# What does this helical surface ask of a binder?

**Q: What is the chemical problem here?**

A: The target is a polymerase beta nucleotidyltransferase domain-containing protein from an unclassified member of the Nitrospirota.

Target: MLRTTRRERIKSLAEDFNLDLIILFRMESKGLSCKKNDIDIAVRCNKKECDTHWDRGLVKAMADIFNNSRIALYQINEADPFLLFEIAYDGVPIYEKTQETYAAFQAWALDKFKKAEATLKQAQAMARL

The site is mostly helical, and it mixes two characters. Greasy and aromatic residues (F82, F85, Y89, L110, F113, L120) offer something to bury against, along with the small alanines A116, A123 and A127. Charged residues sit among them: D80, E86 and E117 are acidic, while K114, K121 and R128 are basic. A binder has to cover the grease without placing the wrong charge beside these groups.

**Q: What does the binder bring at the start?**

A: It is a 67-residue minibinder with three helices.

Starting binder: SPSVWEQLRAMHQRGEELAEMLKDPSVSEKEKAAARSELQNLETAFSELAKSALKNGNISLEAFEAQ

The two are predicted to dock like this:
């Protein structure tokens, strides 16, 4: 659970980087034998022209907020249907621009996953001809 | 070991490869028959794994299909 101060910092970060969604996922501890754990963070930029170099500044800002230098960022707009579904349904939203943003993302990710599943089913059905 | 989502991705990618083989006129009928059999088994395995993964996620299969 984020403290009130951390929540406010995350909101400011999202506004500064034009994000409408921030999701933590893969929350299980990993690499205890490696002495460090990555924090896996998925983000969605709400503009088409979001710079592909934003990740350096965003990673640094997230590292400061979470007091952890091992931030792994994932851009939702570039994720395949299987990663999208993992983020949407195994993740925890820590920022959404509106109350409905996360639910709309889940519906969209579901649609992408169903379409991927349908292409496999169609291929199998056509092969039976 | 790959995650469930990585396994689903790999199965889907393999299914696409098999579908391409079935469209290729240079692939023998023996090879196409094997590809059809593999594709059928793959679709079944994908469906079962996806159903299982959804049951173990943050949302039930019923809620998933209702959205």
């Amino acid at each position: 659970m984020l403290r009130t101060t951390r929540r406010e910092r995350i909101k400011s970060l999202a506004e500064d980087f034009n994000l409408d969604l921030i999701i933590l996922f893969r929350m299980e501890s990993k690499g205890l034998s490696c002495k460090k754990n990555d924090i896996d963070i998925a983000v969605r930029c709400n503009k088409k022209e979001c710079d592909t170099h934003w990740d350096r500044g965003l990673v640094k800002a997230m590292a400061d907020i979470f007091n952890n230098s091992r931030i792994a960022l994932y851009q939702i707009n570039e994720a395949d249907p299987f990663l999208l579904f993992e983020i949407a349904y195994d993740g925890v939203p820590i920022y959404e621009k509106t109350q409905e943003t996360y639910a709309a993302f889940q519906a969209w990710a579901l649609d992408k996953f169903k379409k991927a599943e349908a292409t496999l089913k169609q291929a199998q059905a056509m092969a039976r001809l | 070991s790959p995650s469930v989502w990585e396994q689903l991705r790999a199965m889907h990618q393999r299914g696409e490869e098999l579908a391409e083989m079935l469209k290729d006129p240079s692939v023998s009928e023996k090879e196409k028959a094997a590809a059809r059999s593999e594709l059928q088994n793959l679709e079944t395995a994908f469906s079962e794994l996806a159903k299982s993964a959804l049951k173990n996620g943050n949302i039930s299969l019923e809620a998933f299909e209702a959205q």

Helices 1 and 2 supply most of the contacts. On helix 1, W5, L8, R9 and H12 meet the target; on helix 2, L39, E43, F46, A50 and L54 do. Each round changes one or two binder residues in the incumbent, the best design so far, and a mutation is written as old residue, position, new residue. Nobody has measured binding here: every structure and every outcome below is computed by a structure prediction model.

## Round 1: A63R and Q67S

Q: What do A63R, on helix 3, and Q67S, in the tail after it, do to binding?

A: Together they strengthen it, by prediction, and the double mutant becomes the incumbent. The contacts don't say why. Neither position holds a steady contact with the target before the change, and neither gains one after it. The two mutations arrive together, so the credit can't be divided.

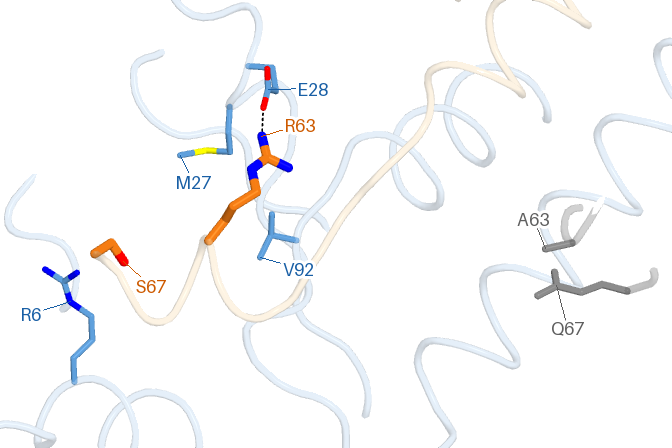
Close-up of A63R and Q67S, with the old binder laid onto the new pose: old side chains gray, new ones orange, and target residues R6, M27, E28 and V92 blue. Here and below, any dashes link polar atoms that lie close in one sampled model; a bond that most other predictions lack is treated as absent in the text.

## Round 2: W5K and H12R

Q: Any binding benefit from W5K and H12R, both on helix 1?

A: None is predicted; the pair is a severe liability, and the incumbent stays. W5 had been lying against the target's F85 and E86. H12 had packed on F82 and A116, with hydrogen bonds to T119 and to the backbone of A116. With both replaced, the model finds no placement it trusts. Losing an aromatic ring beside F85 probably hurts, but the two changes can't be separated.

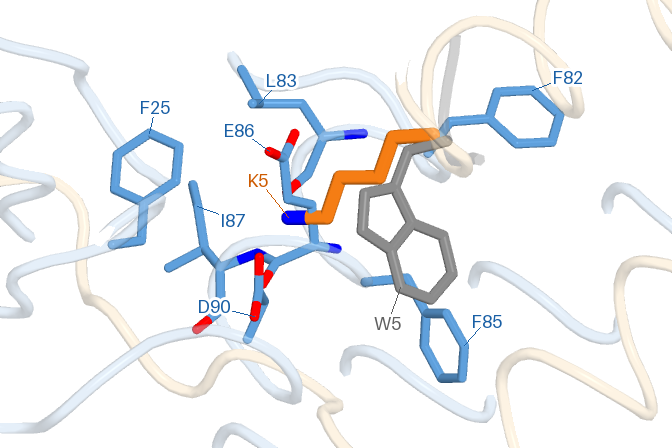
Close-up of W5K, with the variant laid onto the earlier design's pose and target residues F25, F82, L83, F85, E86, I87 and D90 drawn.

## Round 3: L54R and F64I

Q: If we make L54R on helix 2 and F64I on helix 3, do we lose affinity?

A: Yes, predicted affinity falls, and the incumbent is kept. L54 packed on the target's F85; R54 still does, and reaches L110 as well. I64 gains a contact with V92, where F64 had no steady one. The whole pose shifts, though, and binder residue I59 lets go of Y89. Putting a charge among greasy neighbors may be part of the cost, but F64I could share the blame.

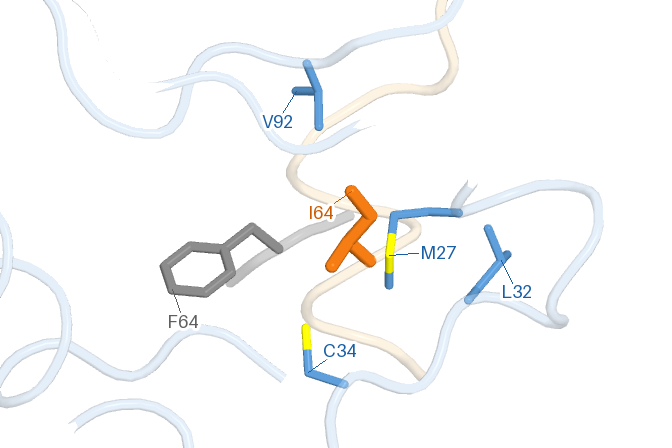
Close-up of F64I, with the old binder laid onto the new pose and target residues M27, L32, C34 and V92 drawn.

## Round 4: L8I and E43D

Q: Is the variant with L8I (helix 1) and E43D (helix 2) a weaker or stronger partner for the target?

A: Much weaker, it appears from the prediction, so the incumbent stands. L8 had packed on the target's F82 and F113, and E43 on L120, K121 and Q124. Both swaps look mild: one keeps the grease, the other keeps the negative charge. Even so, the model loses confidence in where the binder sits, which leaves no contacts to explain the drop or to say which mutation matters more.

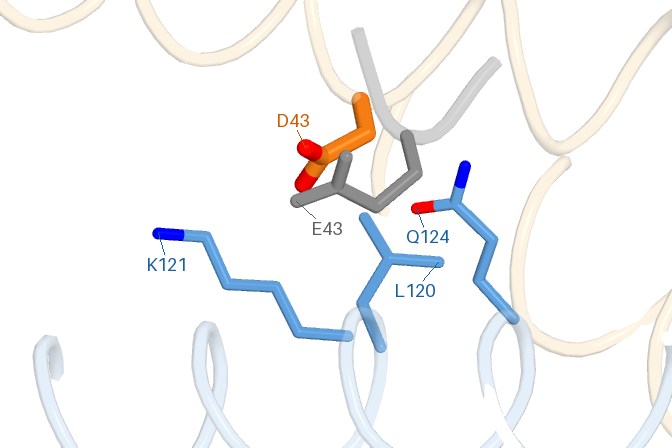
Close-up of E43D, with target residues L120, K121 and Q124 drawn.

## Round 5: A19L and Q40M

Q: What do A19L, on helix 1, and Q40M, on helix 2, do to binding?

A: They weaken it badly, according to the prediction, and the incumbent remains. On paper the contacts improve: A19 only grazed the target's A123 and L19 packs on it, while Q40 only brushed Q124 and M40 packs there. Elsewhere, H12 loses its hydrogen bond to T119. That single loss hardly accounts for so large a fall, so the cause stays open. Extra grease at the edge is evidently no guarantee of a better score.

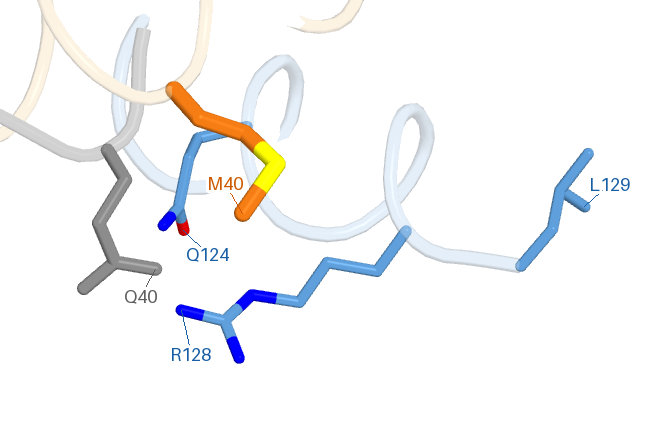
Close-up of Q40M, with target residues Q124, R128 and L129 drawn.

## Round 6: H12F

Q: Any binding benefit from H12F, on helix 1?

A: No; it is a predicted liability, and the incumbent holds its place. F12 still packs on the target's F82 and A116, and adds T119. What disappears are the histidine's hydrogen bonds, one to T119 and one to the backbone of A116. I59 also loses its contact with Y89. The likely reason is polarity: phenylalanine's side chain can't form those hydrogen bonds.

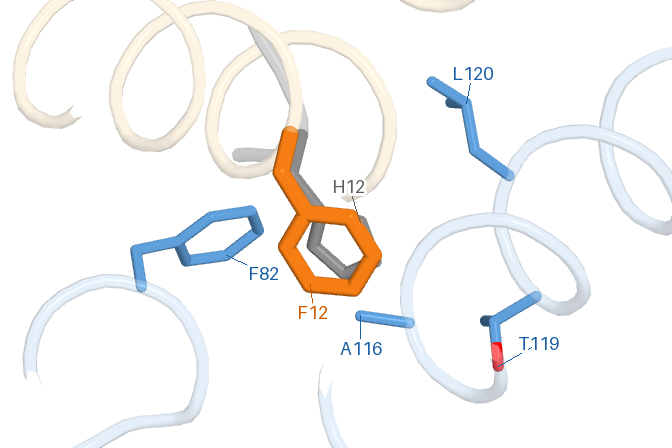
Close-up of H12F, with target residues F82, A116, T119 and L120 drawn.

## Round 7: L39V

Q: If we make L39V, on helix 2, do we lose affinity?

A: Yes, a great deal of it, by prediction, and the incumbent is unchanged. Yet V39 packs on the same two target residues as L39 did, A123 and Q124, and S67 even gains a contact with L110. Valine is the smaller side chain, but the listed contacts show no loss, so they don't explain the result.

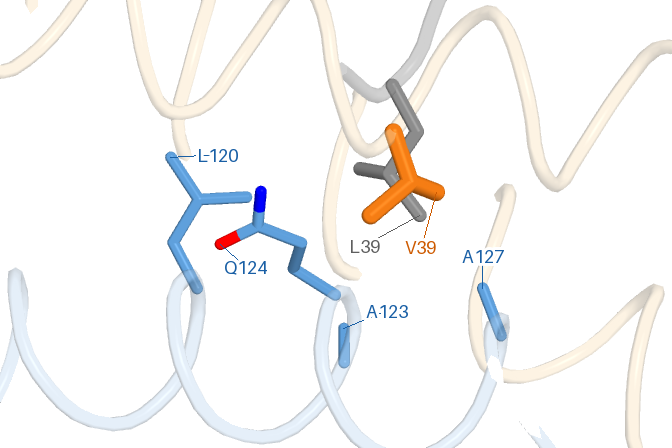
Close-up of L39V, with target residues L120, A123, Q124 and A127 drawn.

## Round 8: F46Y and S60Y

Q: Is the variant with F46Y (helix 2) and S60Y (helix 3) a weaker or stronger partner for the target?

A: Far weaker, the prediction suggests, and the incumbent stays. F46 had been in the middle of things, packed on the target's F82, F113, E117 and L120. S60 had no steady contact. After the change the model has no reliable pose to offer. Tyrosine adds a polar hydroxyl to a ring that sat among greasy residues, which may be costly, though S60Y could contribute too.

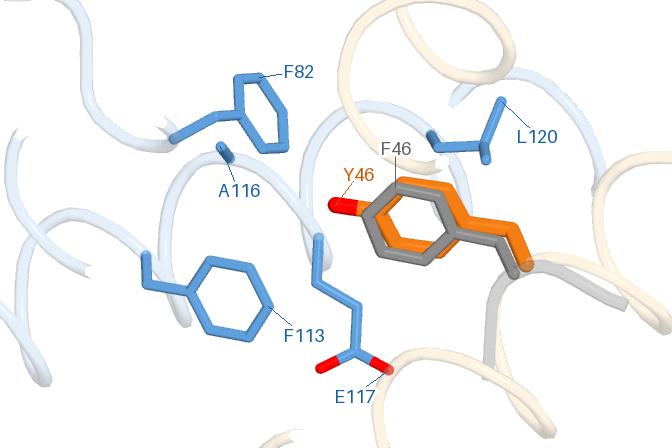
Close-up of F46Y, with target residues F82, F113, A116, E117 and L120 drawn.

## Round 9: E43R

Q: What does E43R, on helix 2, do to binding?

A: It weakens predicted binding severely, and the incumbent is kept. E43 packed on the target's L120, K121 and Q124; with R43 the model can't place the binder confidently. This mutation is alone, so the effect belongs to it. A likely reason is charge: arginine swaps a negative group for a positive one right beside K121.

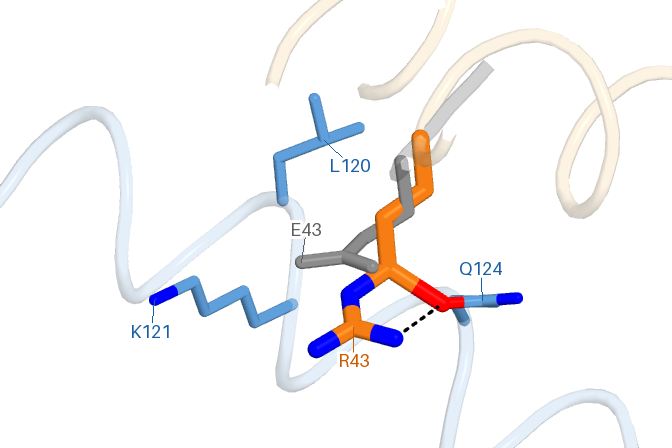
Close-up of E43R, with target residues L120, K121 and Q124 drawn.

## Round 10: E43N and F64E

Q: Any binding benefit from E43N, on helix 2, and F64E, on helix 3?

A: None; the predicted loss is large, and the incumbent survives. E43N removes the negative charge beside the target's K121, while F64E adds one at a position with no steady contact. The resulting pose isn't trustworthy, so the contacts can't show whether one mutation or both are responsible.

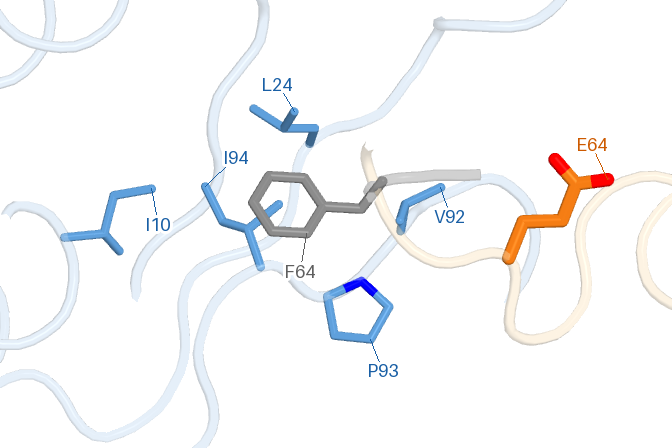
Close-up of F64E, with the variant laid onto the earlier design's pose and target residues I10, L24, V92, P93 and I94 drawn.

## Round 11: W5K and N58E

Q: If we make W5K, on helix 1, and N58E, in a loop, do we lose affinity?

A: Yes, heavily, in the model's estimate, and the incumbent stays. W5 had packed on the target's F85 and E86, while N58 merely touched Y89. Neither replacement ends up in a dependable pose. Lysine at position 5 has now failed in two different pairs, which points toward a need for something aromatic there, without proving it.

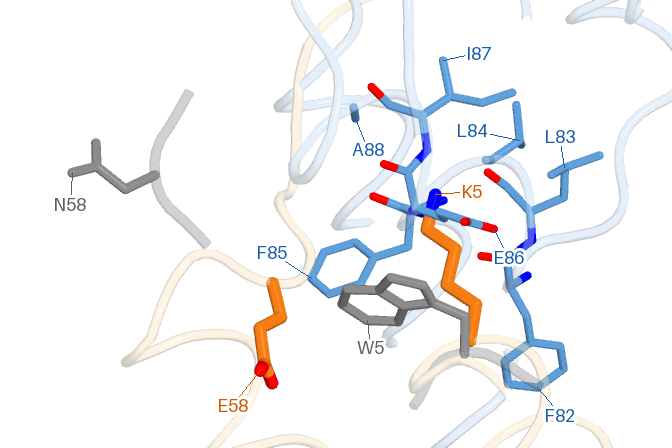
Close-up of W5K and N58E, with the variant laid onto the earlier design's pose and target residues F82, L83, L84, F85, E86, I87 and A88 drawn.

## Round 12: W5F

Q: Is the W5F variant, changed on helix 1 alone, a weaker or stronger partner for the target?

A: Stronger, by prediction, and it becomes the new incumbent. F5 keeps the tryptophan's packing on the target's F85 and E86, and L8 now reaches F85 as well. The inference is that an aromatic ring is what matters here, and that the smaller one fits in with its neighbors at least as well.

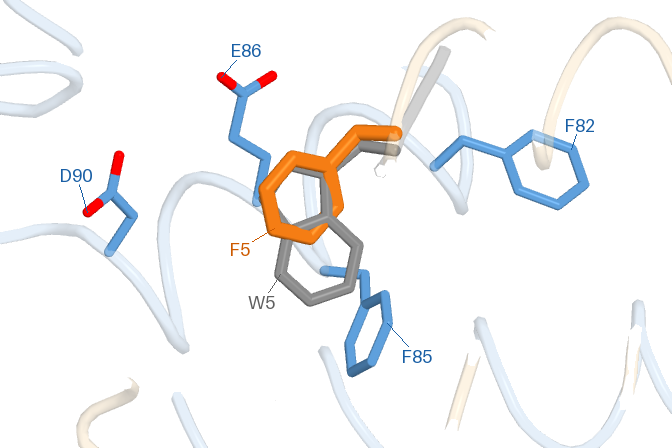
Close-up of W5F, with target residues F82, F85, E86 and D90 drawn.

## Round 13: E43D and R63Q

Q: What do E43D, on helix 2, and R63Q, on helix 3, do to binding?

A: Nothing notable; predicted binding holds steady, and the incumbent is retained. D43 gives up L120 but still packs on the target's K121 and Q124, and forms a salt bridge with K121. S47 picks up hydrogen bonds to E117 and K121. R63 had only grazed A103, Q106, A107 and L110, and Q63 just grazes L110. Keeping the negative charge beside K121 probably helps position 43 tolerate the shorter side chain.

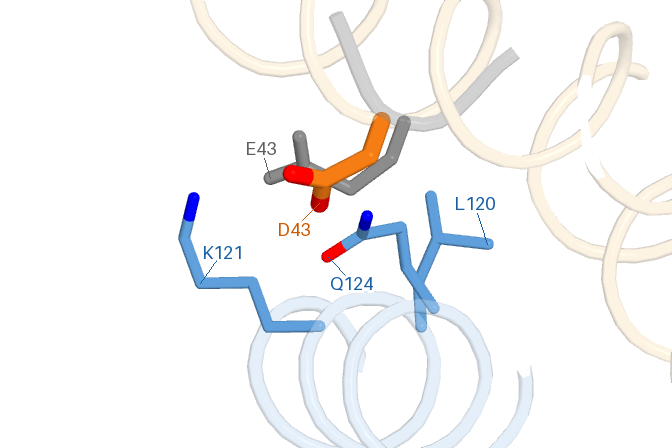
Close-up of E43D, with target residues L120, K121 and Q124 drawn.

## Round 14: L8H and L54I

Q: Any binding benefit from L8H, on helix 1, and L54I, on helix 2?

A: None; a steep loss is predicted, and the incumbent stays. L8 had packed on the target's F85 and F113, and L54 on F85 and Y89. Now no placement of the binder is convincing. Histidine is more polar than leucine, a poor match for two phenylalanines, and that may be the larger problem. The pairing leaves it unproven.

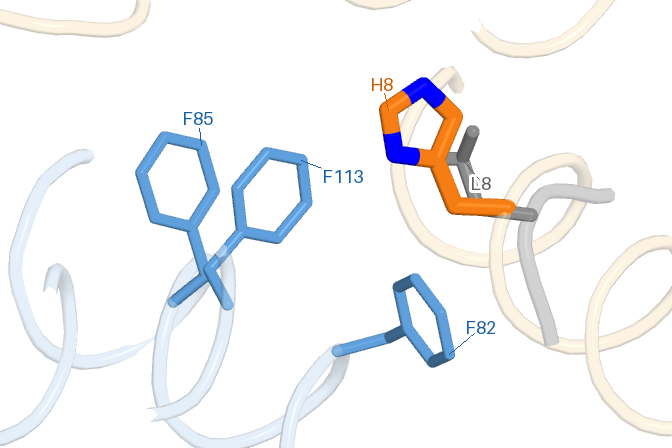
Close-up of L8H, with target residues F82, F85 and F113 drawn.

## Round 15: F46D and F64L

Q: If we make F46D, on helix 2, and F64L, on helix 3, do we lose affinity?

A: Yes, predicted affinity drops sharply, and the incumbent is untouched. D46 keeps only L120 and brings a negative charge close to the target's E117, a likely source of repulsion. F64 had packed on F85, L110, F113 and K114, with a backbone hydrogen bond to K114; L64 holds nothing steadily. H12 turns to E117 and L120 but loses its hydrogen bond to T119. Both mutations may contribute.

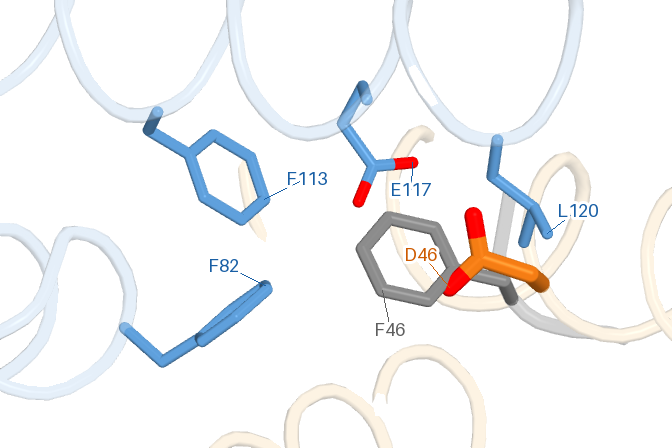
Close-up of F46D, with target residues F82, F113, E117 and L120 drawn.

## Round 16: F46V

Q: Is the F46V variant, a single change on helix 2, a weaker or stronger partner for the target?

A: Much weaker, as predicted, so the incumbent remains. F46 packed on the target's F82, F113, E117 and L120, and V46 merely skims E117. H12 also loses A116 and its hydrogen bond to T119, while L39 gains L120. Size is the probable reason: valine is greasy but too small to replace the ring's contacts.

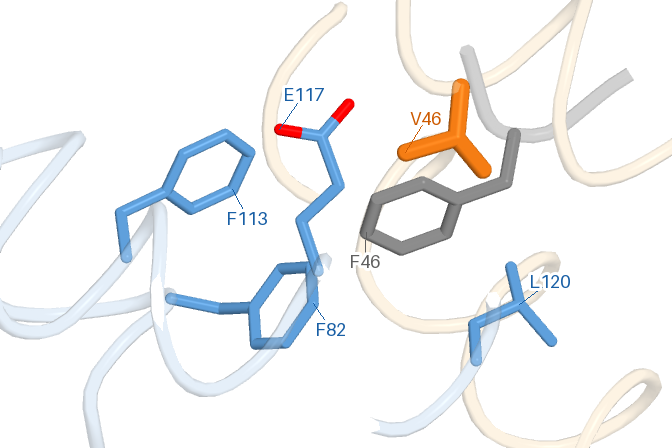
Close-up of F46V, with target residues F82, F113, E117 and L120 drawn.

## Round 17: F46M and S67A

Q: What do F46M, on helix 2, and S67A, in the tail, do to binding?

A: They weaken it, by prediction, and the incumbent stays. M46 touches the target's F82, E117 and L120 only lightly and misses F113. H12 and L39 both gain L120, and Q40 gains Q124, without making up the difference. A67 packs on L110 just as S67 did. Methionine is long and greasy but not aromatic, which may be why it falls short, although S67A can't be fully excluded.

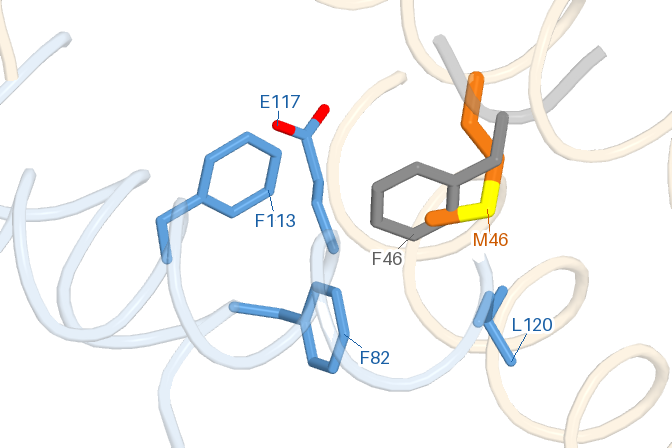
Close-up of F46M, with target residues F82, F113, E117 and L120 drawn.

## Round 18: R9K and A53L

Q: Any binding benefit from R9K, on helix 1, and A53L, on helix 2?

A: Yes, a predicted benefit, and the pair becomes the incumbent. K9 keeps the salt bridge with the target's D80 and the packing on F82. A53 only brushed F85, whereas L53 packs on F85 and Y89, with a backbone hydrogen bond to Y89. F5 gains Y89 and F64 gains A107, while L54 and N58 let go of Y89. The larger greasy side chain at 53 is a plausible source of the gain, but no round tests it alone.

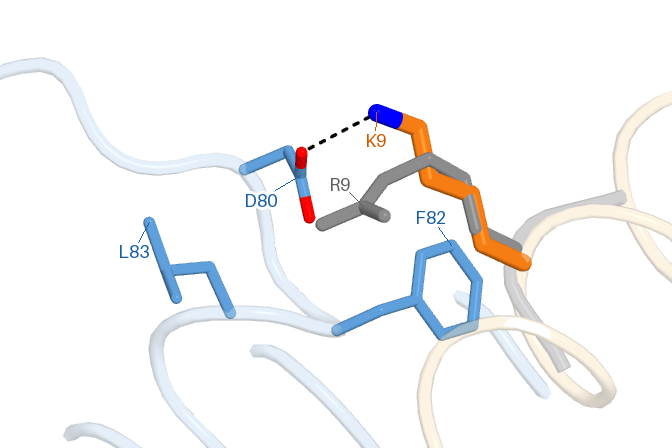
Close-up of R9K, with target residues D80, F82 and L83 drawn.

## Round 19: E43S

Q: If we make E43S, on helix 2, do we lose affinity?

A: No, predicted affinity is kept, with no real gain either, so the incumbent stays. S43 gives up the target's L120 and K121 and holds only Q124. In exchange, S47 forms a hydrogen bond to E117 and L54 packs on L110. Those gains may offset the loss. A negative charge at 43 therefore looks useful but not essential, while serine at least avoids repelling K121.

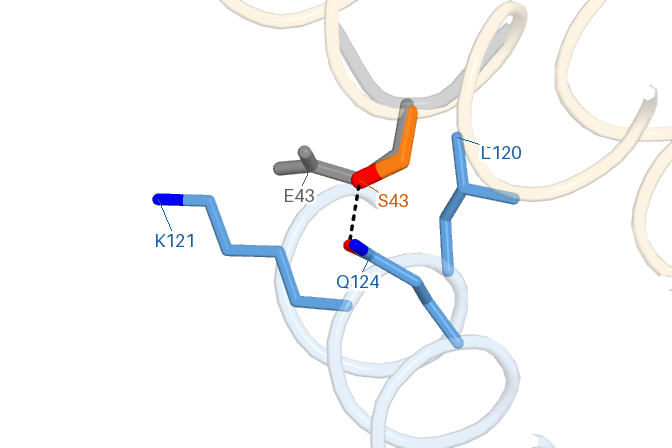
Close-up of E43S, with target residues L120, K121 and Q124 drawn.

## The design that stands at the end

Q: Which design is the overall best?

A: The incumbent from round 18, which carries W5F, R9K, A53L, A63R and Q67S. It is predicted to be far better than the starting design, with a confident interface.

Final binder: SPSVFEQLKAMHQRGEELAEMLKDPSVSEKEKAAARSELQNLETAFSELAKSLLKNGNISLERFEAS

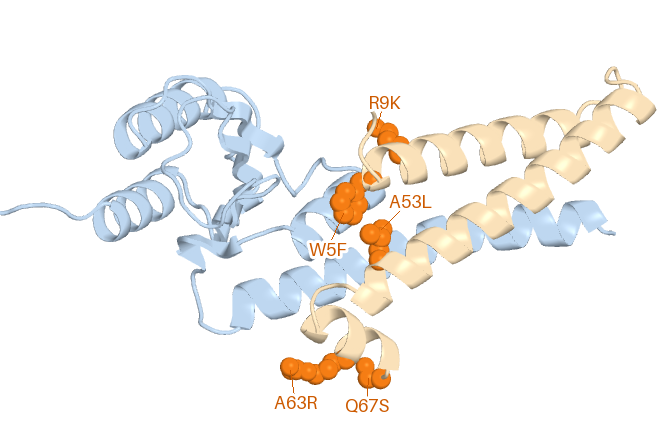
The whole final complex, with the target pale blue, the binder pale orange, and the side chains that differ from the start shown as orange spheres.

## What this target wants from a binder

Q: Which positions carry the interface, and what does each need?

A: The predictions favor an aromatic residue at position 5, against F85 and E86. Phenylalanine beats tryptophan there, and lysine fails in both of its pairings. Position 46 favors phenylalanine, facing F82, F113, E117 and L120: valine alone is much worse, and tyrosine, aspartate and methionine all lose in company. Position 12 favors histidine, which pairs packing with hydrogen bonds. Position 39 favors leucine over valine, for reasons the contacts don't reveal.

Other preferences are less certain. Leucine at 8 looks important, but both of its replacements came with partners. Position 9 suits a positive charge facing D80, and arginine and lysine both supply it. Leucine at 53 adds packing on F85 and Y89 in the best design, though its share of the gain is unknown, as are the shares of A63R and Q67S.

Q: What should a designer avoid?

A: The predictions argue against a positive charge at 43, beside K121; glutamate and serine do about equally well there, and aspartate is tolerated in one pairing. They also disfavor shrinking the ring at 46 or putting a negative charge there, near E117. Finally, added contacts are not a goal in themselves: A19L with Q40M gains packing and still fares far worse.